The site on this LytTR family DNA-binding domain-containing protein from Lunatimonas posed a problem of mixed chemistry. Its strands and loops set greasy and aromatic side chains among polar and charged groups, so a binder had to cover the former without burying the latter unpaired. The starting point was a 72-residue minibinder. Nothing was measured in a laboratory: every structure and outcome was a computed prediction.

Target sequence: MKAESHIVLTQGNVYRRFFFNDLIFVKVTGYVLTCWLEGGEKYSLCRSLKCFKKSLPSEFIQINRSEIIHFEKILKFNKKSRVITLADQSKHKVSVRQIPVVLEAFRTKSYFA

Starting binder: QFYGYDWVFEIEKDDDGNRYVAGLFRRKGQRLREVNFQPPEFNKMSRKELTDFARILVRTVIQIEAEAEANQ

Computed backbone of the complex, before any changes:
């Protein structure tokens, strides 16, 4: 099955395409949802995390109340400290509730040596 | 002004008649950055409520930009 490679977001008269492979993580601060993209670009919109998550493919995993990350952009996960380091070197805390979800993603989507 | 950014915004309508926030901001010595927001429940807000909410949204984006810059 061929999955979509992008999503188009609209605000006012502006249409903005985002390729999922460029999206590193999404974070909600107050009423603002911000997409963090490869190359350091950010895009902000007024959207709930729950609603936005419905538009994302399965490689995106919610790791706490406010953040969804691209699993394949994880460089490091320390399960004791619950800290993920992403490809842009940003660090993100995984909630206790989401630890099993992150571990299952590693188990099913990764190559182990 | 907020975190050293100058900013303005307007409440505008898109071609379908839905209201949105059009905002511009820049930090001293940097180029303009543009934001457009359609707030939740914008059709139910008074102009004052929408203006107040728009101010919060723009300040939140500026805070995010300022914190990202400080961490580099």

Substitutions always refer to the binder, and each design was compared with the working design, the best up to that point.

## Design 1: F37R

F37R was predicted to be severely damaging. On the binder's third strand, F37 had rested against target V32, S44, L45 and C46, but with arginine the binder could not be placed reliably. Burying a charge on this largely nonpolar patch was probably too costly.

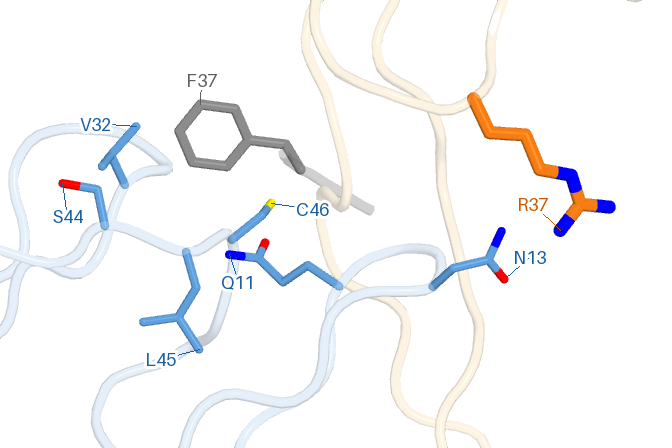
F37R laid onto the earlier pose near target V32, S44, L45 and C46, with the old side chain gray, the new one orange and target residues blue. Only one of the repeated predictions is pictured each time, with dashes for its possible hydrogen bonds; the description keeps to bonds found in a majority of the models.

## Design 2: P40Q

P40Q was predicted to be beneficial and entered the working design. The proline, in the binder's first helix, had only grazed target C46, and glutamine made no lasting contact. Binder L57 now reached C46, suggesting an indirect benefit, perhaps through a less constrained backbone.

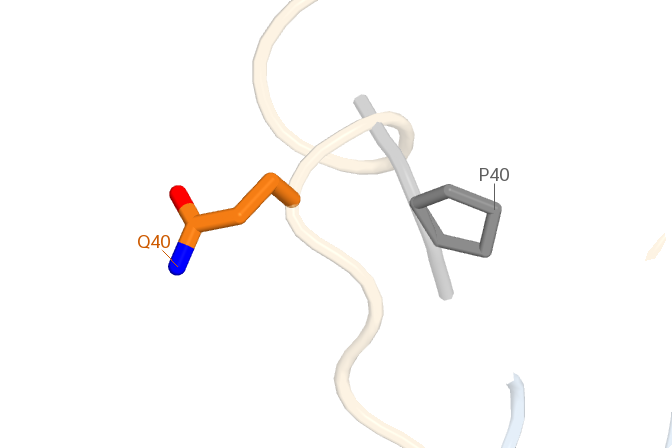
P40Q, with the old binder laid onto the new pose and no target residue close enough to draw.

## Design 3: I62V

The predicted effect of I62V was neutral, and isoleucine stayed. Neither side chain at this second-helix position steadily touched the target, which probably explained why losing a methyl group mattered little.

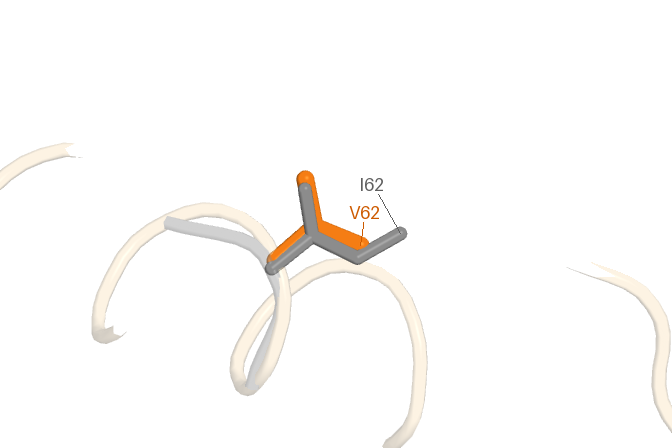
I62V, with no target residue near enough to show.

## Design 4: F37L

F37L was predicted to be deleterious and was set aside. Leucine still met target S44 and L45 but missed V32 and C46. Binder V61 picked up V32, while binder F53 lost target C46 and binder L57 lost target Y31. The smaller side chain apparently filled the patch less well here.

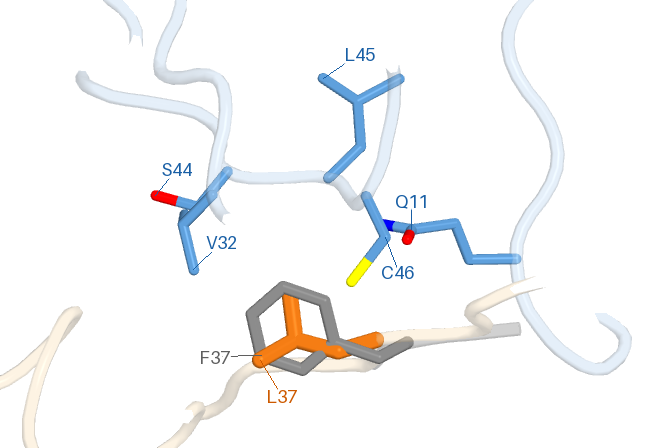
F37L beside target V32, S44, L45 and C46.

## Design 5: E65K

For E65K, the prediction was strongly deleterious. E65, on the binder's second helix, had formed a salt bridge with target K42, and reversing its charge left no dependable pose. Repulsion between the lysines was a likely cause.

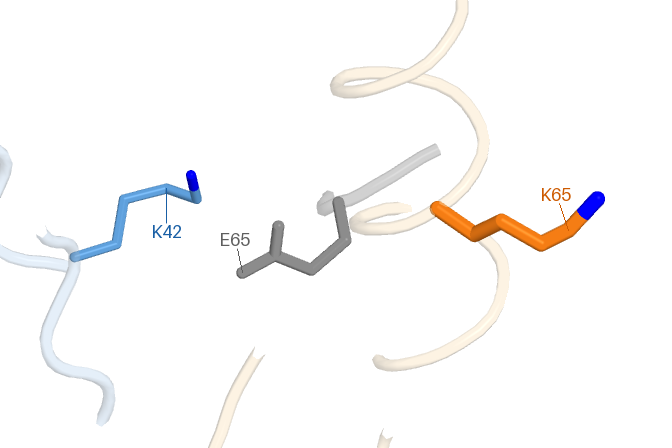
E65K overlaid on the earlier pose, next to target K42.

## Design 6: Y20R

Y20R was predicted to be damaging. The tyrosine on the binder's second strand had lain against target G12, whereas arginine found no steady partner. Binder D14, D15 and Q38 also lost contacts along target Q11 to N13, so the ring may have braced that whole edge.

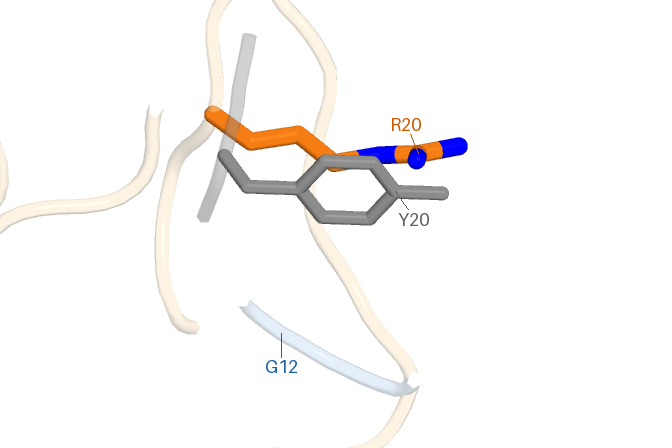
Y20R near target G12.

## Design 7: R33T

R33T came out as highly damaging in the prediction. From the binder's third strand, arginine had hydrogen-bonded to target S44 and the backbone of K42; threonine merely leaned on K42. Binder E34 gained contacts with target R16, Y43 and S44, including a salt bridge, but binder Q38 lost its backbone hydrogen bond to target Q11. The gains apparently could not replace arginine's long polar reach.

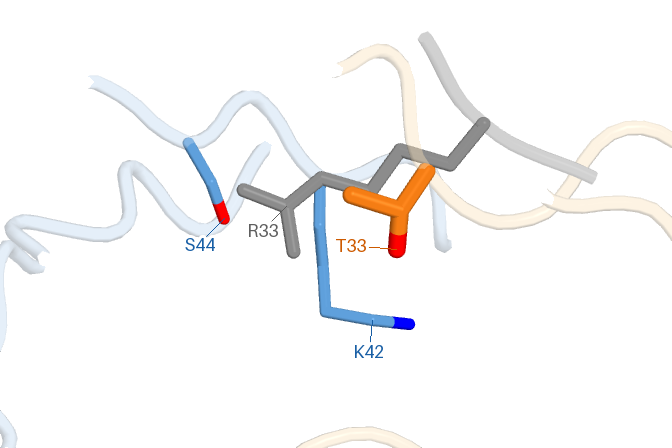
R33T by target K42 and S44, with the old binder laid onto the new pose.

## Design 8: D15E, R33K, I64F, E65V

Together, D15E, R33K, I64F and E65V were predicted to be severely deleterious. The original residues had engaged target N13, T29, W36, K42 and S44, and no convincing complex remained. Blame could not be assigned to any one substitution.

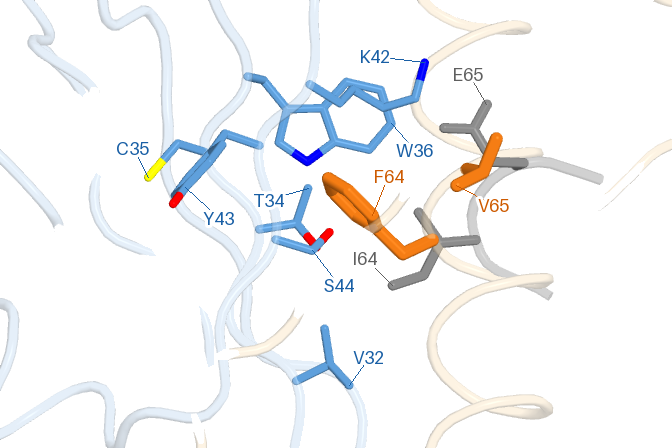
I64F and E65V on the earlier pose, near target V32, T34, W36 and K42.

## Design 9: F37S

F37S was predicted to be very damaging. With the ring gone from target V32, S44, L45 and C46, the binder's placement became uncertain. Serine was presumably too small and polar to cover that surface.

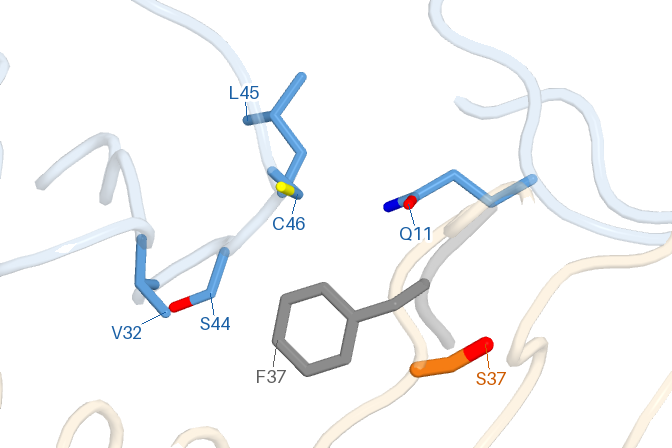
F37S superposed on the earlier pose, facing target V32, S44, L45 and C46.

## Design 10: N36L, F37L

Pairing N36L with F37L was predicted to be strongly deleterious. No reliable pose survived, and since F37L alone had cost less, N36L appeared to add harm. Binder N36 had made a backbone hydrogen bond to target Q11, which leucine could in principle retain, so the contacts did not explain why.

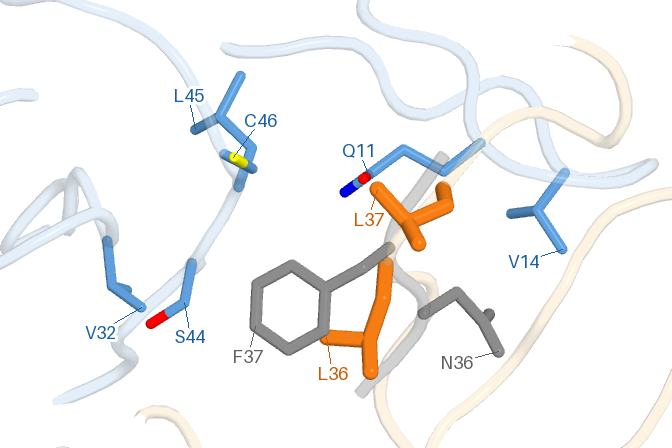
N36L and F37L on the earlier pose, near target Q11, V14, S44 and L45.

## Design 11: D14E

D14E was predicted to be severely damaging. D14, on the binder's first strand, had sat against target G12, and glutamate gave no trustworthy pose. The charge was unchanged, so the extra length may have been the trouble.

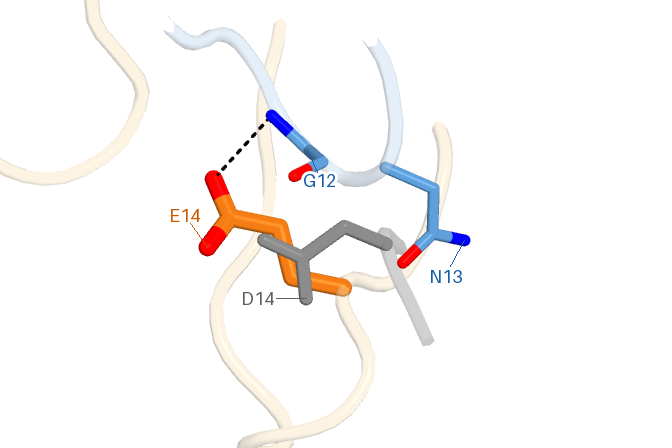
D14E beside target G12 and N13.

## Design 12: F37L, E65Y

The combination of F37L and E65Y was predicted to be advantageous, and both were carried forward. Leucine contacted target S44, L45 and C46, while tyrosine lay against target K42 in place of the salt bridge. Binder V61 gained target V32 and binder I64 gained target T34, although binder F53 lost C46.

Because F37L alone had hurt the same working design, E65Y appeared to make the difference, at least alongside leucine. An aromatic ring can lie along lysine's hydrocarbon stem or attract its charge, so K42 seemed to need a compatible neighbour, though not necessarily an acid.

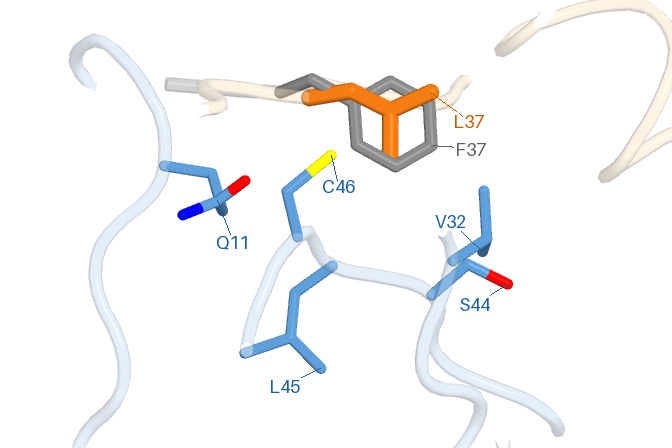
F37L among target V32, S44, L45 and C46.

## Design 13: N36Y, L37Q, P39F, I64Y

N36Y, L37Q, P39F and I64Y were jointly predicted to be highly deleterious. The replaced residues had touched target Q11, S44 to C46, T29, T34 and W36, and the variant could not be positioned with confidence. A polar residue at binder position 37 was a plausible culprit, but was not isolated.

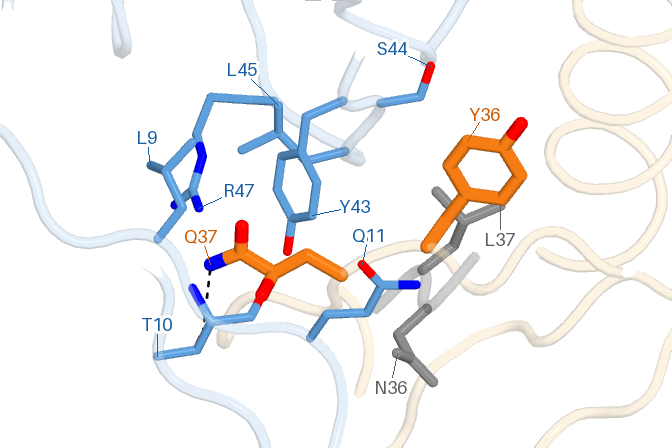
L37Q and N36Y near target Q11, Y43, S44 and L45.

## Design 14: D15F, P39W, E41Q, I64V

The set D15F, P39W, E41Q and I64V was predicted to be beneficial and gave the new working design. In the binder's loops, F15 kept the backbone hydrogen bond to target N13, and W39 stayed on target C46. Binder V64 retained target T29, T34 and W36, while binder Q41 gave up a marginal touch on target Y31. Tryptophan may have covered more surface, but these nearly unchanged contacts singled out no cause.

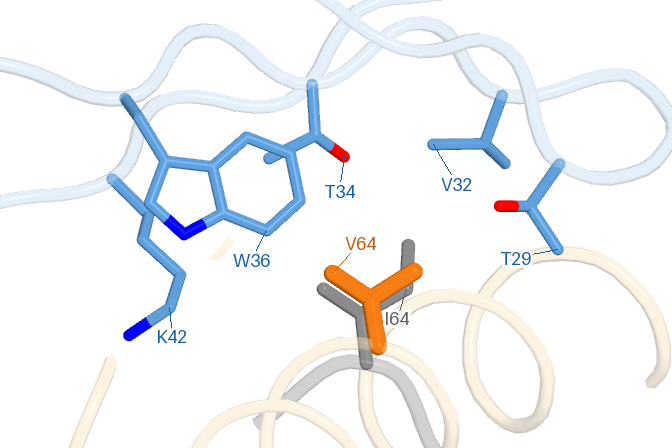
I64V facing target T29, T34 and W36.

## Design 15: F15Y, L37S

F15Y with L37S was predicted to be severely damaging. Binder F15 had bonded through the backbone to target N13, and binder L37 had covered target S44 to C46; now no credible pose emerged. Serine was the likelier cause, given the earlier F37S result.

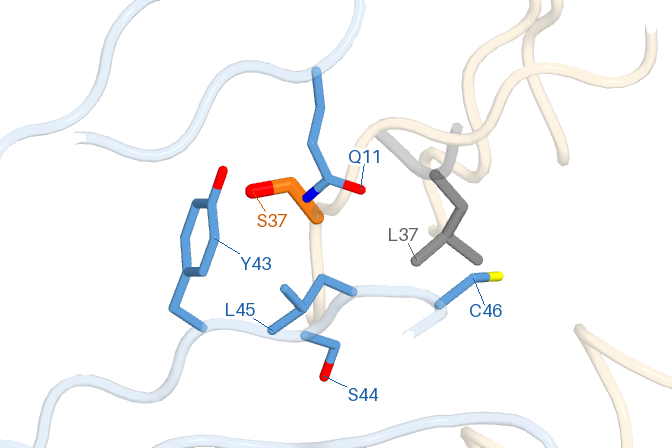
L37S laid onto the earlier pose, by target S44, L45 and C46.

## Design 16: D14S, L37F, Q38N, L57G

For D14S, L37F, Q38N and L57G together, the prediction was strongly deleterious. The old residues had engaged target Q11, G12 and S44 to C46, and the modelled complex became unreliable. Phenylalanine had served at binder position 37 before, so suspicion fell on the shortened polar side chains or the helix-weakening glycine, without separating them.

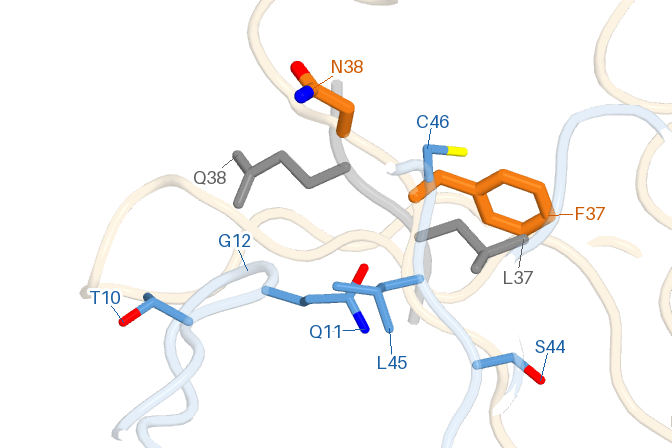
L37F and Q38N on the earlier pose, near target Q11, G12, L45 and C46.

## Design 17: V64A

V64A was predicted to be highly damaging. Valine had nestled against target T29, T34 and W36, whereas alanine only brushed T34 and W36. The binder shifted, bringing its A68 onto target K42 and its R33 close to that like charge. Alanine probably lacked the bulk to seat the helix.

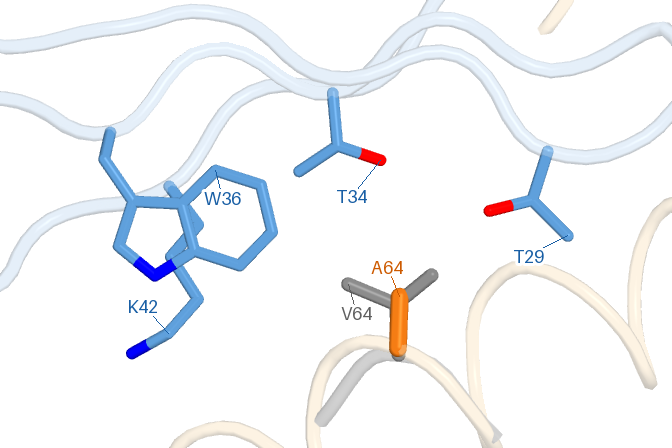
V64A beside target T29, T34, W36 and K42.

## The final design and the target's preferences

Design 14 was the best overall, carrying D15F, F37L, P39W, P40Q, E41Q, I64V and E65Y. It was predicted to be far better than the start, with a confidently modelled interface.

Final binder: QFYGYDWVFEIEKDFDGNRYVAGLFRRKGQRLREVNLQWQQFNKMSRKELTDFARILVRTVIQVYAEAEANQ

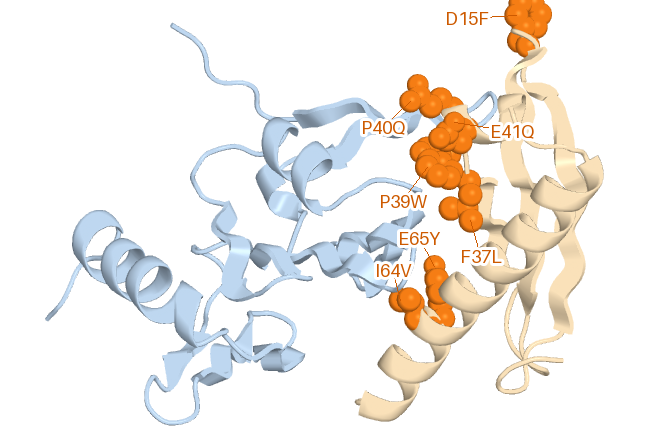
The whole final complex, with the target pale blue, the binder pale orange and side chains that differ from the start as orange spheres.

The predictions favored hydrophobic anchors at binder positions 37 and 64. Position 37 needed a sizeable nonpolar side chain over target S44 to C46: phenylalanine, or leucine when accompanied by binder Y65. Position 64 suited isoleucine or valine against target T29, T34 and W36. Binder W39, F53, L57, T60 and V61 completed the cover over target T29, Y31, V32 and C46. Opposite target K42, position 65 accepted glutamate or, alongside L37, tyrosine.

Around that centre, the predictions favored keeping binder D14 and Y20 against target G12, binder R33 for its reach toward target K42 and S44, and the backbone hydrogen bonds to target Q11 and N13. They disfavored arginine or serine at binder position 37, alanine at 64, lysine at 65, and even the modest lengthening of D14 to glutamate.